Edits to a nanobody directed at the toxin ParE1/3/4

The target was the bacterial toxin ParE1/3/4: MIDKYKITIPSVVKQDIEEIILYYQKDRNDYARQVYDRLVFRIQTLETFPEKGRIVPELQKNNIIGIREVVESYWRIIYRIENDSVIILAVIDGRRNLDDILIRKLKRKFA

The starting nanobody, numbered sequentially rather than by an antibody scheme, was: EVQLVESGGGVVQPGGSLRLSCVASRITDGSAFMAWYRQTPGNQRDWLATILDSGGTLYADSVKGRFTVSRDNAKNTVYLQMNSLRPEDTALYYCRDDFVNYWGQGTLVTVSS

Predicted starting complex, target first:
Amino acid sequence: MIDKYKITIPSVVKQDIEEIILYYQKDRNDYARQVYDRLVFRIQTLETFPEKGRIVPELQKNNIIGIREVVESYWRIIYRIENDSVIILAVIDGRRNLDDILIRKLKRKFA
Amino acid sequence: EVQLVESGGGVVQPGGSLRLSCVASRITDGSAFMAWYRQTPGNQRDWLATILDSGGTLYADSVKGRFTVSRDNAKNTVYLQMNSLRPEDTALYYCRDDFVNYWGQGTLVTVSS
Repeated sequence: MIDKYKITIPSVVKQDIEEIILYYQKDRNDYARQVYDRLVFRIQTLETFPEKGRIVPELQKNNIIGIREVVESYWRIIYRIENDSVIILAVIDGRRNLDDILIRKLKRKFA
Repeated sequence: EVQLVESGGGVVQPGGSLRLSCVASRITDGSAFMAWYRQTPGNQRDWLATILDSGGTLYADSVKGRFTVSRDNAKNTVYLQMNSLRPEDTALYYCRDDFVNYWGQGTLVTVSS
């Protein structure tokens, strides 16, 4: 039996993606579209193999377990697997210092 | 559980205009990134335009300057204003939330003299 996970993308995560896209759109509209397509594609691949993502170790040391990531170019897509769903938690620039930024994004209201 | 219904298609002469509508029966989650695509028989769906949650827009080069995507959040409706239509714009047009794996029936646009 092949499991197919439901992908849930909260509005705050859609705002993360929007910030990335609008940053590039001001100078390069075609590049902004490519970034959008790559992020959407990478998120959708989590429907079938969500355990492929690496456990985020800096969250484990902060007593936050079970959080995984996959990477698209410079961006980290942070997520959790819950039952038959993958819940996207953040999309962040992987070149920034991660502990403070990631923890702040995980504290956001997801609803 | 999101249902998207496209409408507004029809027959129009070259150089004419149409406005397509996409009504979402969204019950939860609030905003979405909504996109328009089109498809001719035997071909893959081509992306045309996307409207972001803030109202920011992206366009394919083939329609930039002729098509405008907009949103009325009070009505849960996304529009595609199509101007200066050409015979090659003849296609079945779809709206979609790119993060949801769902395609509706679309609305047919025919541009012919």

All structures and binding outcomes described here are computed predictions, with no experimental measurements behind them.

The first candidate carried Leu58→Phe in the binder's CDR2, and its predicted effect on binding was neutral. Leucine had rested against target Ile21, Gln25 and Arg33. The larger ring kept these neighbours and reached target Ala32 without evident benefit, so the starting design remained the current lead.

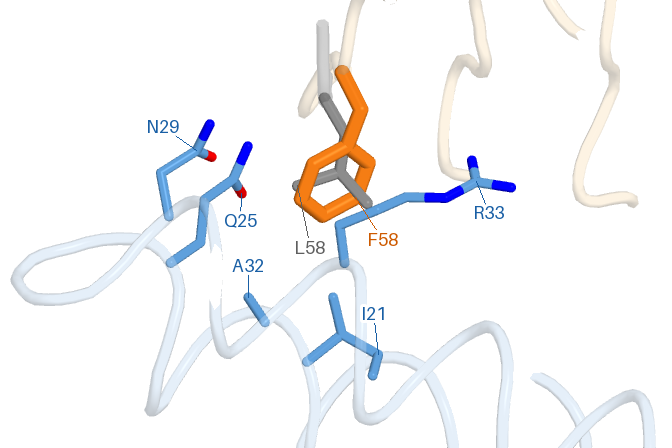
Leu58→Phe is shown with the old side chain gray, the new one orange, and target Ile21, Gln25, Asn29, Ala32 and Arg33 blue. The close-ups each come from a single predicted structure, whose polar contacts are dashed; the text follows the consensus of the predictions, so the two can differ.

The likely effect of Ser31→Gln in CDR1 was that predicted binding became neither stronger nor weaker. Both residues made a backbone hydrogen bond to target Lys14, an interaction that apparently cared little about the side chain. Serine was retained.

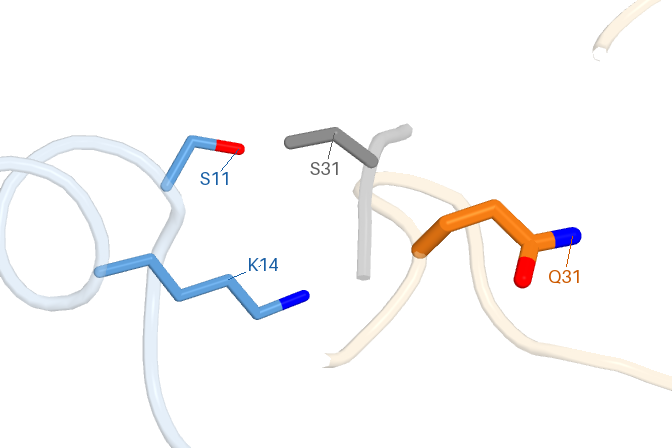
Ser31→Gln is shown beside target Ser11 and Lys14.

Taken together, Asp53→Ile in CDR2 and Asp98→Pro in CDR3 gave a candidate predicted to bind far more tightly than the current lead. Binder Asp53 had held a negative charge close to target Glu18. Isoleucine removed that charge, preserved the backbone hydrogen bond to Glu18 and lay against target Lys14. Pro98 kept a backbone hydrogen bond to target Gln44 but gave up the aspartate's hydrogen bond and packing with target Tyr36. That tyrosine instead met binder Trp47 and Thr50, the latter switching its hydrogen bond to it from target Arg33. Relief of repulsion plausibly contributed, although neither edit was tested alone. Both were carried forward.

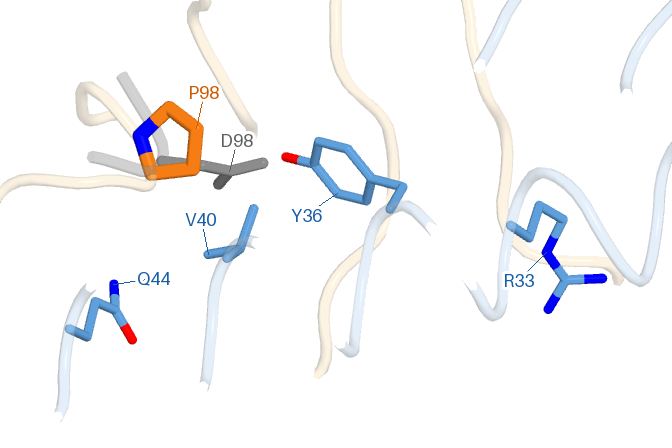
Asp98→Pro is shown with target Arg33, Tyr36, Val40 and Gln44.

Assessed for binding to the target, the candidate with Phe33→Tyr in CDR1 and Asp97→Ser in CDR3 was computed to be far weaker than the current lead. Phe33 had touched target Lys14, Ile17, Glu18 and Tyr36, whereas tyrosine met Tyr36 and Val40 in a shifted pose. Serine offered no stable contact in place of the salt bridge from binder Asp97 to target Lys14. The lost charge pair, the added hydroxyl or both could have been responsible, and neither edit was kept.

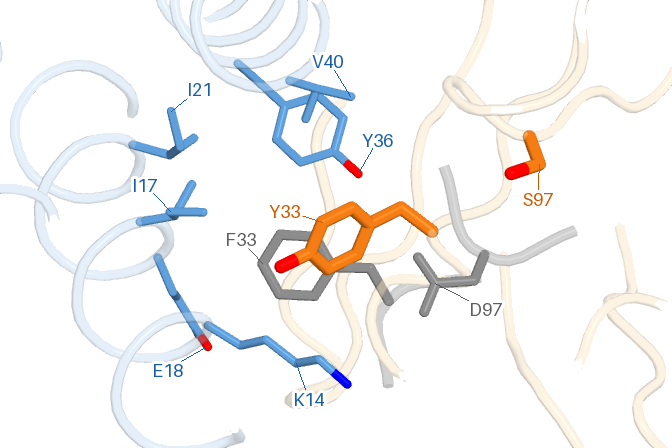
Phe33→Tyr and Asp97→Ser are shown with target Lys14, Ile17, Glu18, Tyr36 and Val40.

What Phe99→Tyr and Asn101→Arg, both in CDR3, did to predicted binding was weaken it greatly. Phe99 had occupied a hydrophobic patch formed by target Ile9, Ile17, Val40 and Ile43. Tyrosine retained only Ile9 and Val40, perhaps because a hydroxyl is costly to bury among hydrocarbons. Arg101 replaced a hydrogen bond to target Glu47 with a salt bridge, while binder Trp47 and Thr50 lost hold of target Tyr36. The pair was discarded.

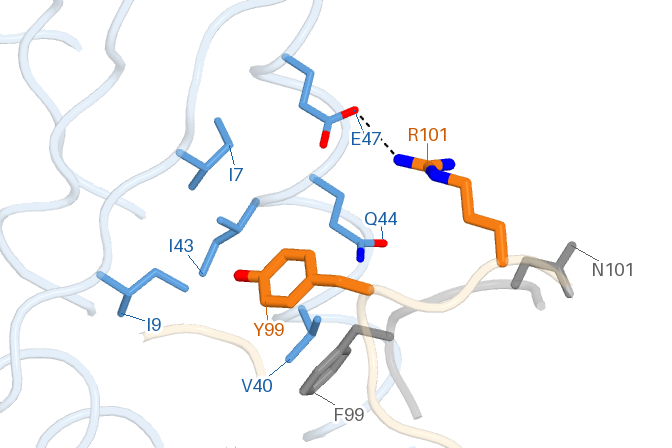
Phe99→Tyr and Asn101→Arg are shown with target Ile9, Val40, Ile43 and Glu47, the old binder laid onto the new pose.

The bottom line on Ile53→Glu with Leu58→Arg, both in CDR2, was much poorer predicted binding. Ile53 had contacted target Lys14 and Glu18, and Leu58 target Ile21 and Tyr36. The candidate could not be placed reliably on the target, so its contacts were unknown. Returning an acid to the vicinity of Glu18 and bringing a charge to a nonpolar contact were both plausible liabilities. The current lead stood.

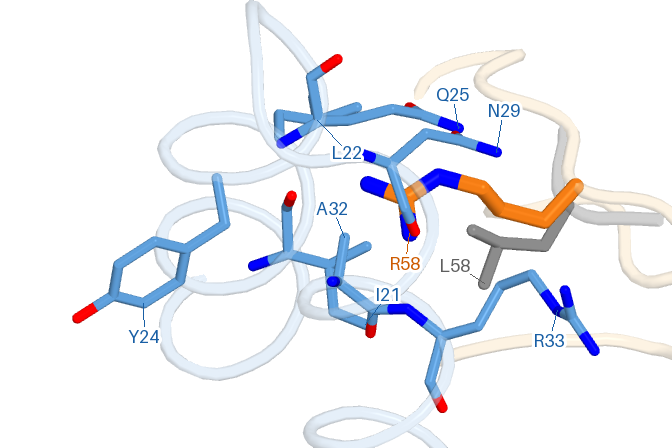
Leu58→Arg is shown laid onto the earlier design's pose, near target Ile21, Gln25, Asn29 and Arg33.

The modelled effect of Ala35→Pro in CDR1 with Phe99→Glu in CDR3, judged against the current lead, was a large reduction in binding. Proline pressed against target Tyr36, which alanine had only grazed, while binder Trp47 and Thr50 lost contact with it. Glu99 touched target Thr8 and Ile9 and hydrogen bonded to the Ile9 backbone, but abandoned Ile17, Val40 and Ile43. A carboxylate probably suited that hydrophobic patch poorly, though proline may also have strained the binder's backbone. Both edits were dropped.

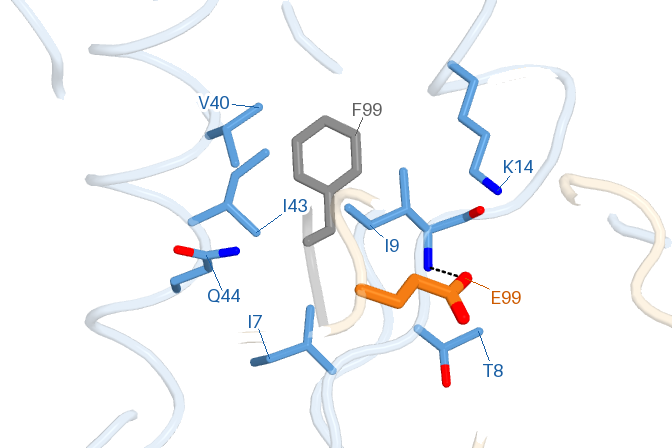
Phe99→Glu is shown with target Thr8, Ile9, Val40 and Ile43.

The likely effect of Asn101→Tyr in CDR3 was that predicted binding became weaker. Asparagine had hydrogen bonded to target Glu47, whereas tyrosine merely leaned against it. An aromatic surface was presumably a poor substitute for a polar partner beside this acid, and asparagine stayed.

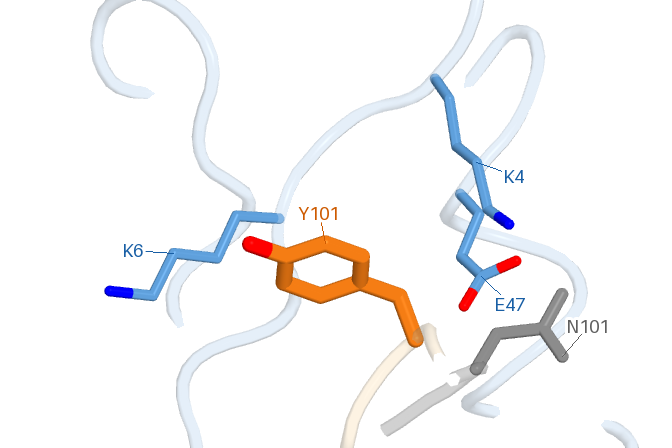
Asn101→Tyr is shown with target Lys4, Lys6 and Glu47.

Taken alone, Leu52→Ile in CDR2 gave a candidate expected to bind less tightly than the current lead. Both isomers touched target Glu18, Ile21 and Leu22, and binder Phe33 gained a contact with target Ile21. The contacts did not explain the decline. Leucine was retained.

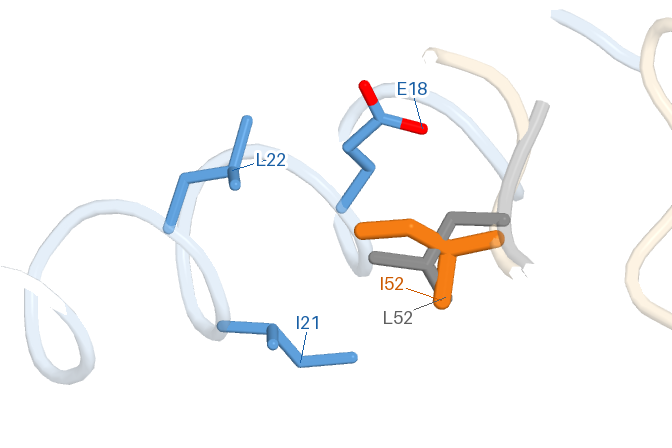
Leu52→Ile is shown with target Glu18, Ile21 and Leu22.

When Phe33→Asp in CDR1 was assessed, the candidate was predicted to bind more strongly than the current lead. Aspartate surrendered the ring's contacts with target Lys14, Ile17 and Glu18, but stayed against target Tyr36 and hydrogen bonded to it as binder Thr50 ceased to do so. Binder Trp47 also left Tyr36, while binder Leu52 traded target Leu22 for it and binder Ile53 reached target Ser11 and Gln15. A small polar residue may have satisfied the tyrosine hydroxyl while letting CDR2 settle differently. The candidate became the current lead, with Ile53 and Pro98 still in place.

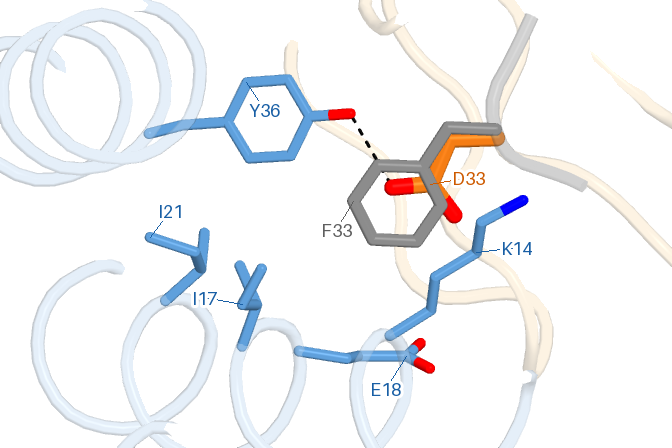
Phe33→Asp is shown with target Lys14, Ile17, Glu18, Ile21 and Tyr36.

What Gly56→Thr in CDR2 did to computed binding was weaken it sharply. Glycine had made a backbone hydrogen bond to target Glu18. Threonine bonded through its side chain instead and touched target Leu22, but binder Leu58 lost target Ile21 and Gln25. The loop may have depended on the small size or conformational freedom of glycine, which was kept.

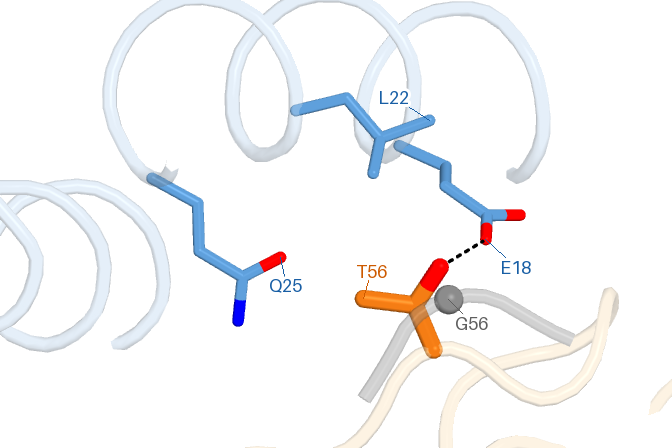
Gly56→Thr is shown with target Glu18, Leu22 and Gln25.

For Ser54→Asn in CDR2 with Val100→Ile in CDR3, the bottom line was poorer predicted binding. Serine had bonded to target Glu18 through both backbone and side chain, and asparagine kept only the backbone bond. Binder position 100 scarcely reached target Gln44 in either form, while binder Leu58 exchanged target Gln25 for Tyr36. The lost hydrogen bond may have contributed, but the edits were not separated, and neither was adopted.

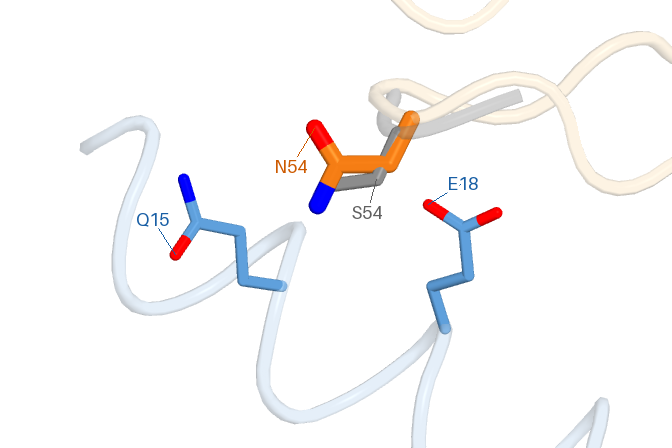
Ser54→Asn is shown with target Gln15 and Glu18.

The computed effect of Ser54→Met in CDR2, judged against the current lead, was neutral. Methionine also lacked the side-chain hydrogen bond to target Glu18, so that bond appeared dispensable. It kept the backbone bond and lay along target Gln15 and Glu18, while binder Ile53 regained a backbone bond to Glu18. These additions may have supplied compensation that asparagine had not. The current lead was unchanged.

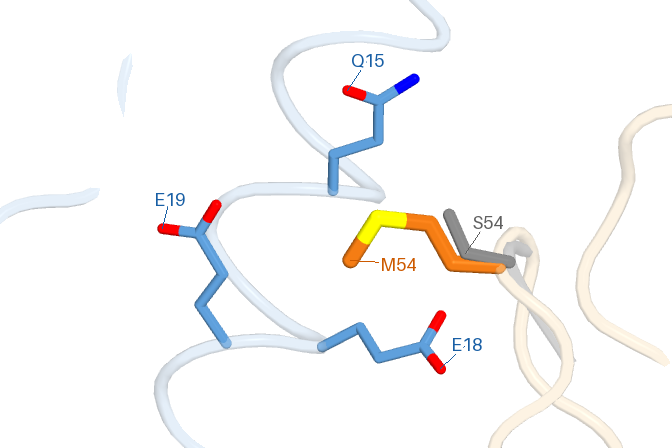
Ser54→Met is shown with target Gln15, Glu18 and Glu19.

The effect of Leu58→Phe in CDR2, now tried alongside Asp33, Ile53 and Pro98, was that predicted binding became weaker. The ring added target Asn29, Ala32, Arg33 and Tyr36 to leucine's contacts with Ile21 and Gln25. However, binder Ile53 lost target Ser11 and Gln15, binder Gly56 lost its bond to target Glu18, and binder Asp33 came close to that same acid. An edit that had been neutral earlier thus seemed to gain local contact at the expense of the wider fit, and it was set aside.

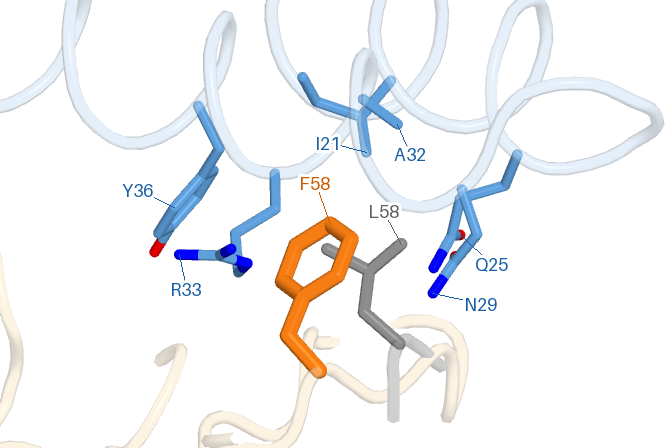
Leu58→Phe is shown with target Ile21, Gln25, Asn29, Ala32, Arg33 and Tyr36.

Taken alone, Val100→Ser in CDR3 was expected to leave binding about as tight as in the current lead. Both side chains only brushed target Gln44, so the change in polarity probably had little to act on. Valine remained.

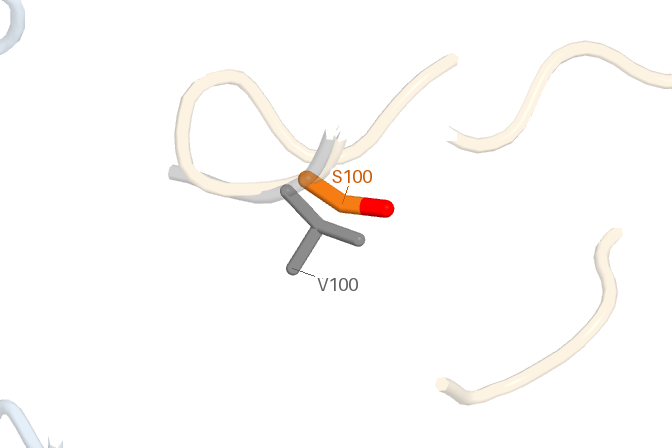
Val100→Ser is shown with no target residue close enough to be drawn.

On assessment, the candidate carrying Thr50→Phe in CDR2 was predicted to bind far less strongly than the current lead. Phenylalanine kept threonine's contact with target Tyr36 and added target Arg33. Binder Leu52 lost target Ile21 and Tyr36 while gaining Leu22, binder Ile53 lost target Ser11, and binder Asp33 approached the like charge of target Glu18. The bulky ring probably displaced its neighbours, and the edit was not kept.

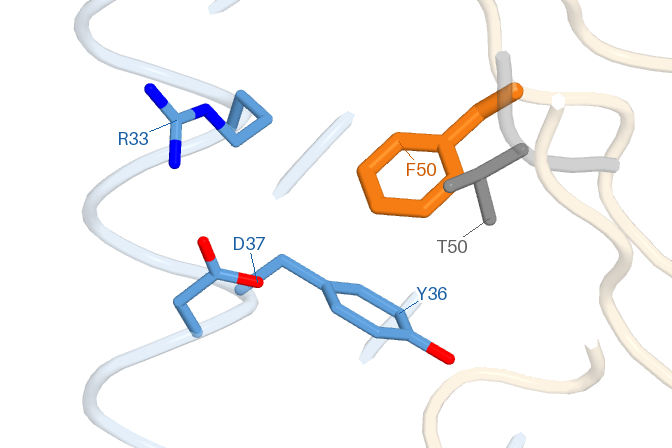
Thr50→Phe is shown with target Arg33, Tyr36 and Asp37.

What Ala32→Leu in CDR1 and Val100→Ser in CDR3 did to modelled binding was leave it essentially as it was. Before and after, binder position 32 made only glancing contact with target Lys14, as did position 100 with target Gln44. Both appeared peripheral, and neither edit was carried forward.

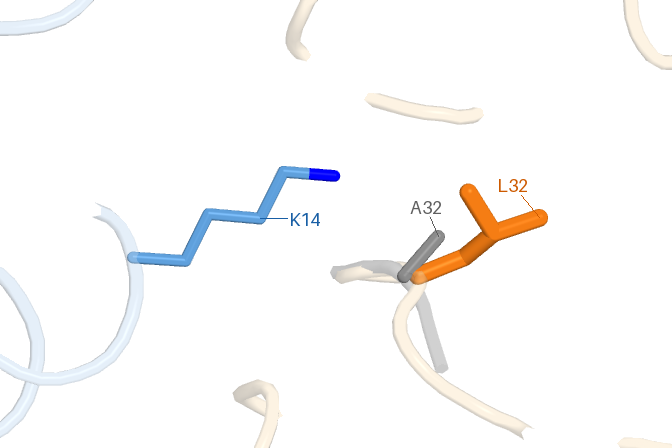
Ala32→Leu is shown beside target Lys14.

The best design overall combined Phe33→Asp, Asp53→Ile and Asp98→Pro, and was predicted to bind far better than the start, with a confidently modelled interface. Its sequence was: EVQLVESGGGVVQPGGSLRLSCVASRITDGSADMAWYRQTPGNQRDWLATILISGGTLYADSVKGRFTVSRDNAKNTVYLQMNSLRPEDTALYYCRDPFVNYWGQGTLVTVSS

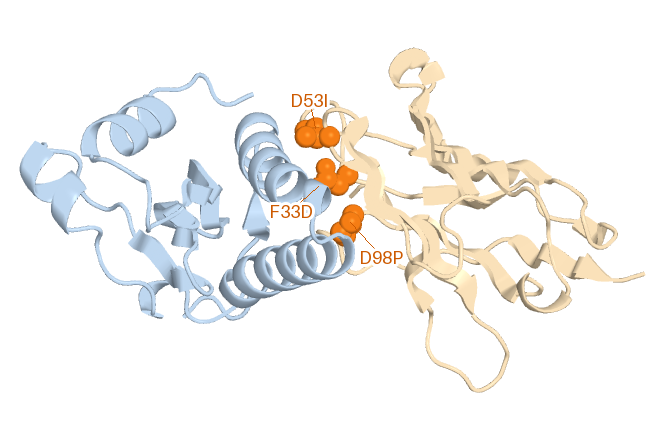
The final complex is shown with the target pale blue, the binder pale orange and the side chains that differ from the start as orange spheres.

The predictions favored a CDR2 that offered target Glu18 hydrogen bonds, through binder Ser54, Gly55 and Gly56, with no acid close by. Around these bonds they favored aliphatic side chains: Ile53 against target Ser11, Lys14 and Gln15, and Leu52 and Leu58 against target Ile21. Target Tyr36 was best served by compact binder residues, namely a hydrogen-bonding Asp33, Thr50 and Pro98, while framework Trp47 covered target Arg33. In CDR3, the preferred designs kept the nonpolar ring of Phe99 against target Ile9, Ile17 and Val40, and asparagine fared better than tyrosine at binder position 101.

The predictions disfavored added bulk at binder positions 50 and 56, isoleucine at 52 and, in the later interface, a ring at 58. They also cautioned against polar replacements at 99, charges at 53 and 58, and removal of Asp97, although that evidence came only from paired edits. The substitutions tried at binder positions 31 and 32, and serine at 100, made little difference to predicted binding.